# Reading an antibody interface with 8-oxo-dGTP diphosphatase

The target is 8-oxo-dGTP diphosphatase from Streptococcus: MSKNHFKLYAAVFPIIQDQNGNILLHRRQNTGYMDGFWDLAGTGHIDPNETATEALIRECQEELGIEIQAEALELIHTVHRTGQEDDFPYIYLYFKVSDFNGKPQIMEEKKNAELVWFAPDHLPDLMIEDRKIAILKALAGTIYQEWRT

The starting binder is an antibody Fv with heavy and light variable domains: VH: DVQLQESGPSLVKPSQTLSLTCSVTGDPFTFDHVSWIRKFPGNRLEYMGYVSRDGSSSYNPSLKSRISITRDTSKNQYYLDLNSVTTEDTATYYCANLSFDYWGQGTLVTVSA VL: DIVLTQSPATLSVTPGNSVSLSCRASQSINDFFHWYQQKSHESPRLLIKAADVRASGIPSRFSGSGSGTDFTLSINSVETEDFGMYFCQQSIDTLVTFGGGTKLEIK

The heavy chain meets a target loop running from His122 to Leu126, along with strand residues Trp38, Val116 and Phe118. The light chain covers a helical stretch from Glu129 to Ala140 and reaches Trp147 and Arg148.

Binder residues are marked heavy or light, and all others belong to the target. Numbering is sequential along each chain and follows no antibody scheme. All structures and binding outcomes here are computed, not measured. Each mutant is compared with the reference, the best design so far.

## 1. Light F32Y

When light F32Y is introduced into the reference, predicted binding is greatly weakened. Light Phe32, in CDR-L1, packs against target Glu129, Asp130, Ile133 and Trp147. Tyrosine adds only a hydroxyl, which may not fit here, but the mutant has no reliable pose to inspect.

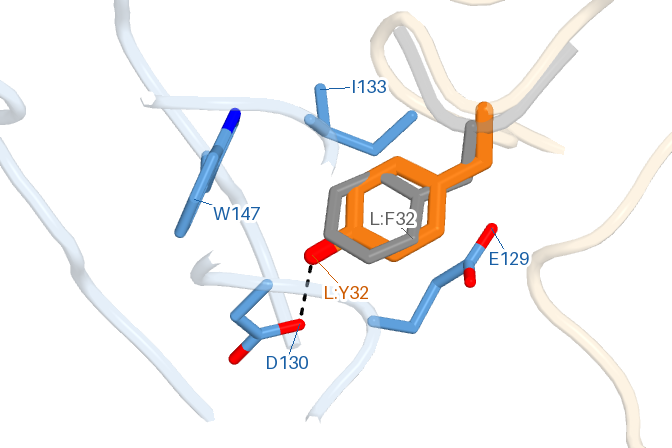
Light F32Y, with the old side chain gray, the new one orange, and target Glu129, Asp130, Ile133 and Trp147 blue. The close-ups each come from a single predicted structure, whose polar contacts are dashed; the description keeps to bonds found in a majority of the models.

## 2. Light H34S

The light H34S substitution compromises predicted affinity. Light His34, in CDR-L1, only grazes target Glu129 and Ile133, and serine makes no lasting contact. The histidine may support neighbouring binder residues, since its own contacts explain little.

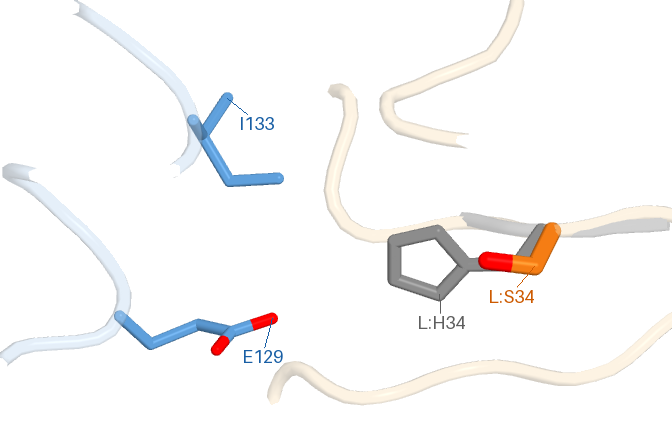
Light H34S beside target Glu129 and Ile133.

## 3. Light D31Y

With light D31Y, modelled association is disfavored relative to the reference. Light Asp31, in CDR-L1, forms a salt bridge with target Lys137. Tyrosine rests against Lys137 and Gln145 but cannot pair charges. Light Asn30 also loses its hydrogen bond to the Arg148 backbone, and light Ala50 trades Ile133 for Leu136. The new packing apparently does not repay these losses.

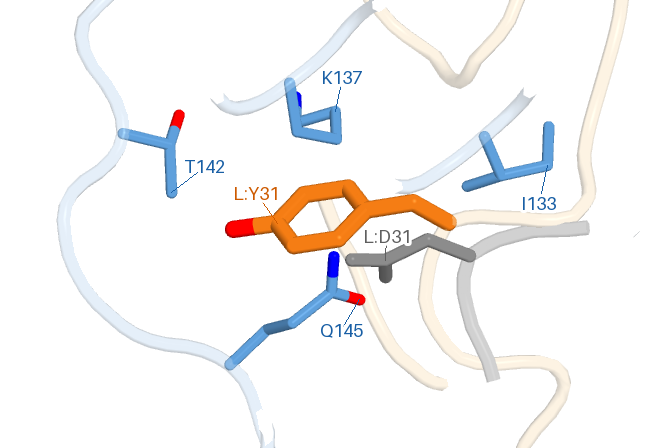
Light D31Y with target Ile133, Lys137, Thr142 and Gln145.

## 4. Light F32Q

Light F32Q is predicted to make a far worse binder. The mutant cannot be placed on the target with confidence. A flexible, polar amide is presumably a poor replacement for the ring lying against target Ile133 and Trp147.

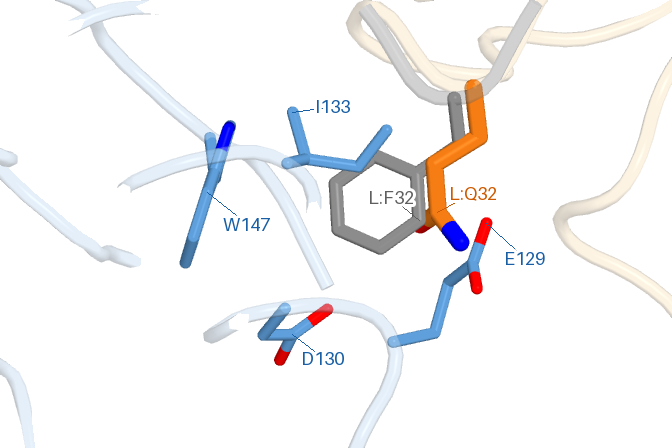
Light F32Q among target Glu129, Asp130, Ile133 and Trp147.

## 5. Light F32I

According to the model, light F32I likely diminishes binding sharply. Of the ring's target partners, isoleucine keeps only Glu129. Hydrogen bonds from the heavy Ser99 backbone to Asp125 and from light Ser91 to Glu129 disappear, as does light Ala50's packing on Lys137. Hydrophobicity alone seems insufficient without phenylalanine's shape.

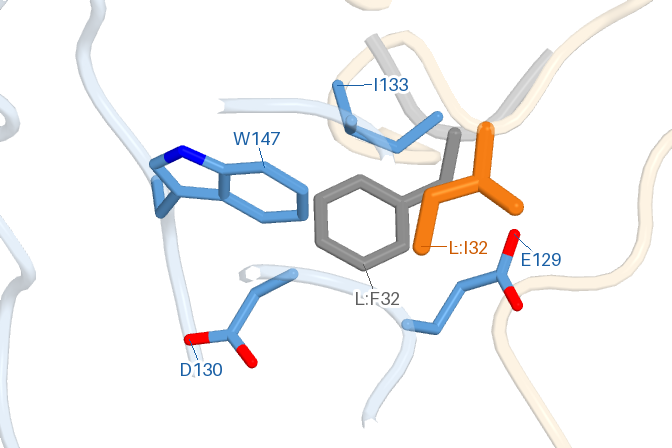
Light F32I with target Glu129, Asp130, Ile133 and Trp147.

## 6. Heavy F29L

When heavy F29L enters the reference, predicted binding is essentially unchanged. Heavy Phe29, in CDR-H1, lies against target Trp38, Val116 and Phe118. Leucine only brushes this patch, but heavy Thr30 gains contact with Phe118, perhaps compensating. The substitution is not kept.

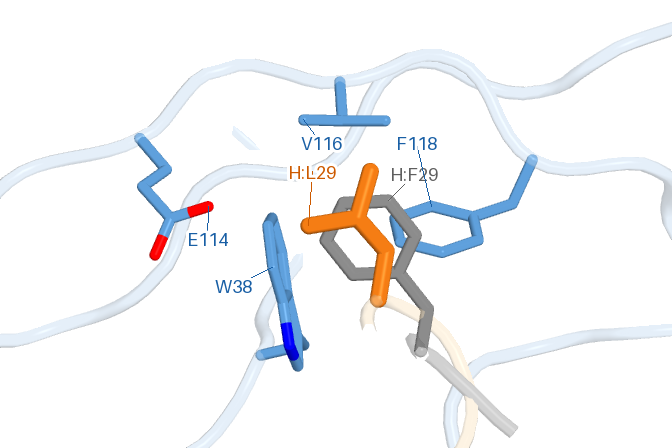
Heavy F29L near target Trp38, Glu114, Val116 and Phe118.

## 7. Light S91Y

The light S91Y substitution severely compromises predicted affinity. Light Ser91, in CDR-L3, sits against target Glu129 and hydrogen-bonds to it. Tyrosine gives no dependable model of the complex, plausibly because its ring is too large for the space.

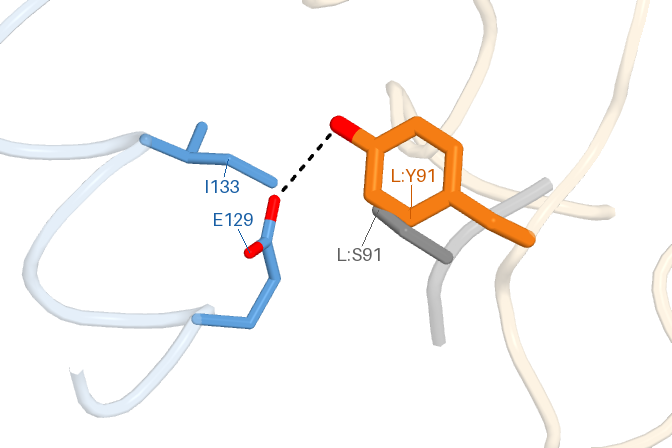
Light S91Y beside target Glu129 and Ile133.

## 8. Light N30G

For the mutant carrying light N30G, computed association is less favorable than for the reference. Light Asn30, in CDR-L1, contacts target Trp147 and Arg148 and hydrogen-bonds to the latter's backbone. Glycine merely skims Glu146 and Trp147, and heavy Tyr102 loses its hydrogen bond to His122. The asparagine probably helps hold the target's C-terminal end.

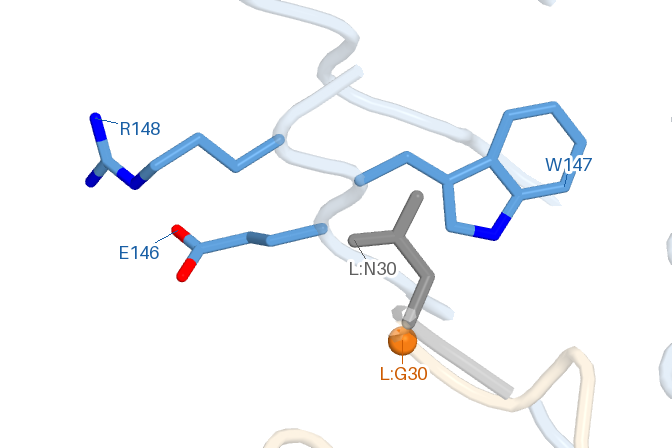
Light N30G with target Glu146, Trp147 and Arg148.

## 9. Heavy S99G

Heavy S99G is probably a neutral change, by prediction. Heavy Ser99, in CDR-H3, hydrogen-bonds to target Asp125 and Lys132, whereas glycine makes only faint contact with Asp125. The contacts do not explain why this costs so little, a reminder that a modelled hydrogen bond can be dispensable. The reference keeps serine.

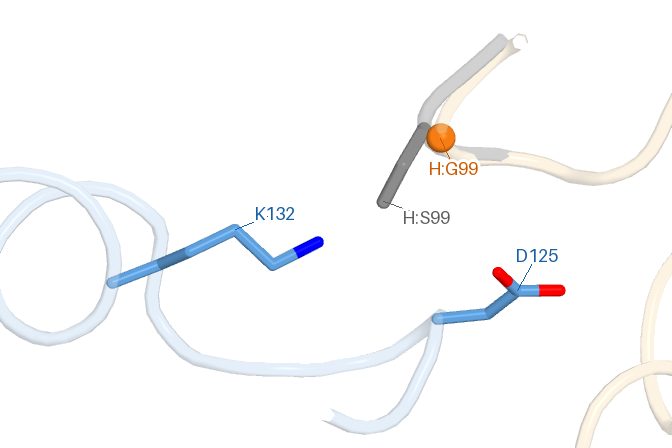
Heavy S99G near target Asp125 and Lys132.

## 10. Heavy T30L

The model suggests that heavy T30L has little effect on binding. Heavy Thr30, in CDR-H1, scarcely reaches target Asp125. Leucine settles against His122, and heavy Phe29 gains contact with Pro124. This extra packing brings no clear benefit, so the reference stands.

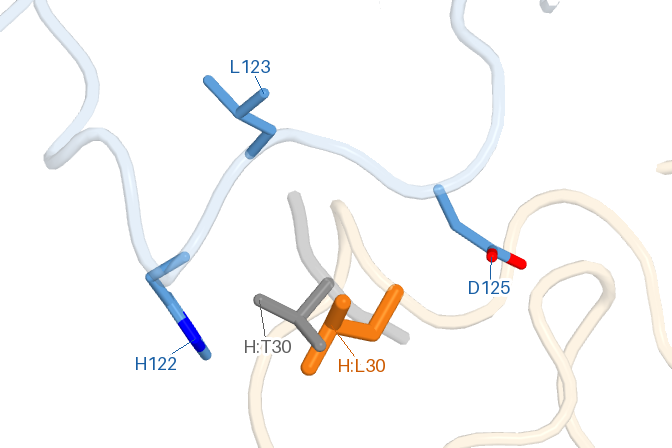
Heavy T30L with target His122, Leu123 and Asp125.

## 11. Light S91D

When light S91D is introduced, predicted binding becomes much weaker. No trustworthy pose emerges. Aspartate would replace serine's hydrogen bond to target Glu129 with a repulsion between carboxylates. Taken with the tyrosine result, this suggests a need for a small, uncharged side chain.

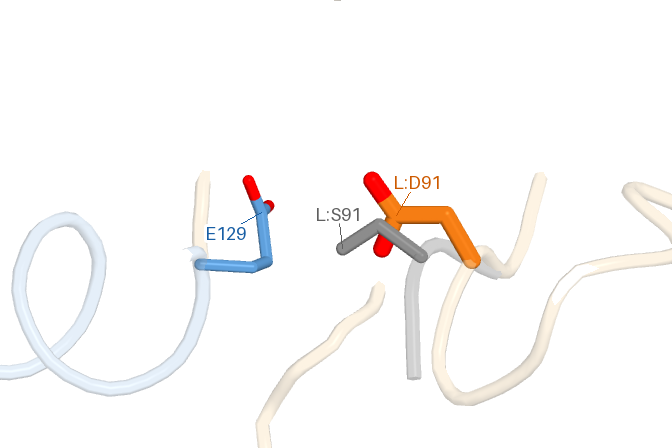
Light S91D beside target Glu129.

## 12. Heavy N97F

The heavy N97F substitution boosts predicted affinity. Heavy Asn97, in CDR-H3, hydrogen-bonds to target Asp125, which phenylalanine hardly touches. However, heavy His33 and heavy Ser99 now pack against Asp125, and heavy Phe100 against His122. The ring may therefore act indirectly, by shaping the binder's loops. This mutant becomes the reference.

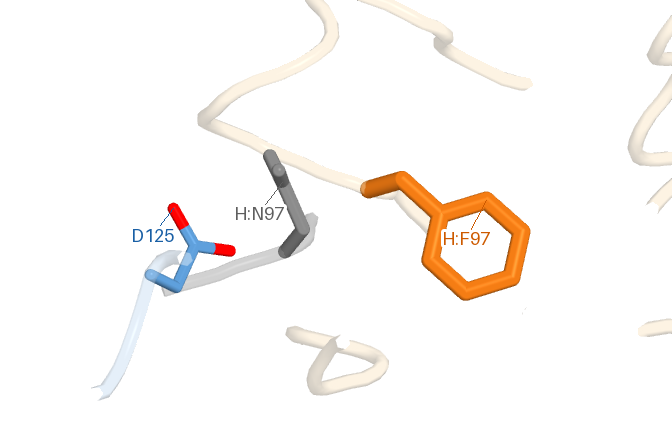
Heavy N97F beside target Asp125.

## 13. Heavy D32K

With heavy D32K added, modelled association is favored over the reference. Heavy Asp32, in CDR-H1, hydrogen-bonds to the backbone of target Asp125 but brings like charges together. Lysine instead forms a salt bridge with Asp125 and a hydrogen bond to the Leu123 backbone. Turning repulsion into attraction is the likely benefit.

Nearby, heavy Phe31 gains packing against Trp38 and Pro124 and a backbone-to-backbone hydrogen bond with Asp125. Heavy Ser99 gives up its packing on Asp125 and its bond to Lys132, and heavy Phe100 leaves His122. The new reference carries both heavy N97F and heavy D32K.

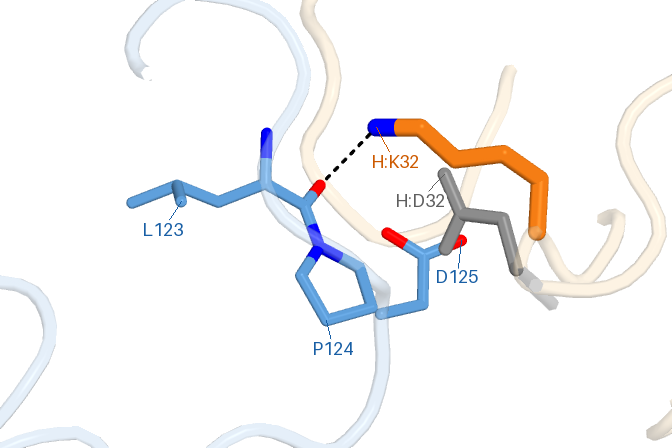
Heavy D32K with target Leu123, Pro124 and Asp125.

## 14. Light F32L

Light F32L is expected to give a much worse binder. Leucine retains target Glu129 and Ile133 but loses Asp130 and Trp147. Like isoleucine, it seems unable to span the surface that the flat ring covers.

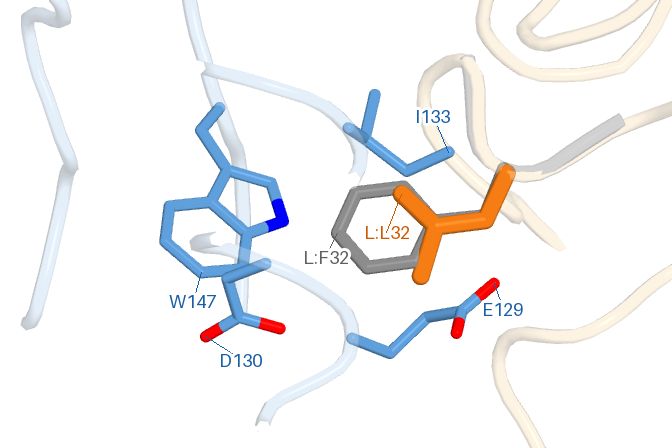
Light F32L among target Glu129, Asp130, Ile133 and Trp147.

## 15. Light V53M

In the model, light V53M likely leaves binding about the same. Light Val53, in CDR-L2, touches target Ala140. Methionine reaches Leu136 and Lys137 instead, while light Lys49 and light Ala50 lose their respective packing on those residues. The trade appears even, and valine stays.

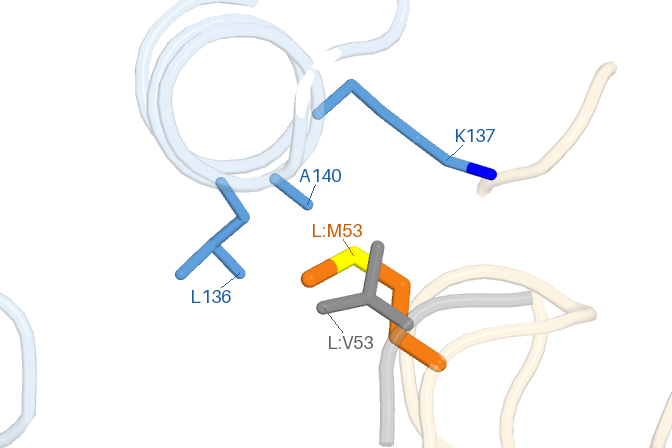
Light V53M near target Leu136, Lys137 and Ala140.

## 16. Light H34S

When light H34S is introduced into the current reference, predicted binding is weakened. Serine again loses histidine's faint contacts with target Glu129 and Ile133, and this time heavy Phe31 also loses its packing on Pro124. A penalty in both backgrounds fits a supporting role for the histidine, which is retained.

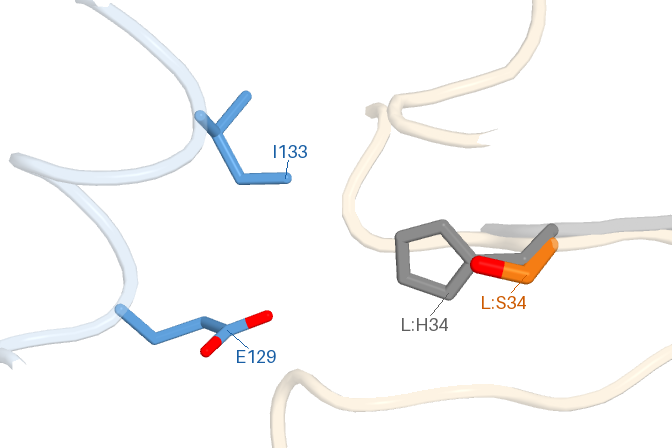
Light H34S with target Glu129 and Ile133.

## What the target wants from a binder

The best design carries heavy N97F and heavy D32K, and it is predicted to bind far better than the start, with a confidently modelled interface.

Its sequence is: VH: DVQLQESGPSLVKPSQTLSLTCSVTGDPFTFKHVSWIRKFPGNRLEYMGYVSRDGSSSYNPSLKSRISITRDTSKNQYYLDLNSVTTEDTATYYCAFLSFDYWGQGTLVTVSA VL: DIVLTQSPATLSVTPGNSVSLSCRASQSINDFFHWYQQKSHESPRLLIKAADVRASGIPSRFSGSGSGTDFTLSINSVETEDFGMYFCQQSIDTLVTFGGGTKLEIK

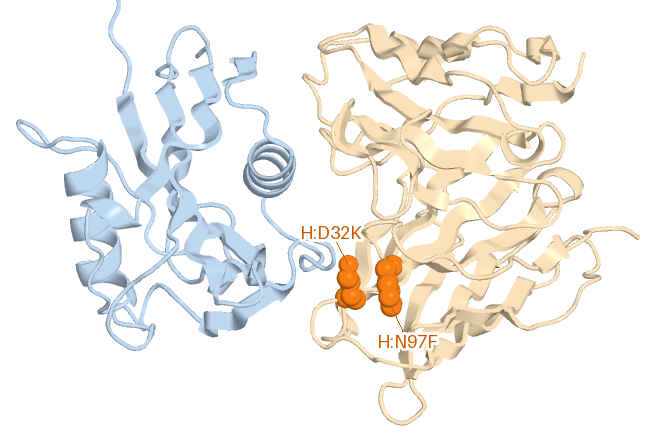
The final complex, with the target pale blue, the binder pale orange, and the side chains from heavy D32K and heavy N97F as orange spheres.

Around target Asp125, the predictions favor a positive side chain at heavy 32, alongside backbone hydrogen bonds from heavy Phe31, His33, Leu98 and Ser99. They prefer phenylalanine to asparagine at heavy 97, perhaps for loop shape. In the final model, heavy Phe31 covers the hydrophobic patch of target Trp38, Val116 and Phe118.

Along the target helix and its neighbouring residues, they strongly favor phenylalanine at light 32 and a small hydrogen-bond donor, serine, at light 91. They also favor aspartate at light 31, which joins light Asp52 in pairing with target Lys137, as well as asparagine at light 30 and histidine at light 34.

The predictions argue against replacing light Phe32 even with tyrosine, adding bulk or negative charge at light 91, and trimming light 30 or 34. Heavy 29, 30 and 99 and light 53 tolerate the substitutions tried, but none of those offers a predicted gain.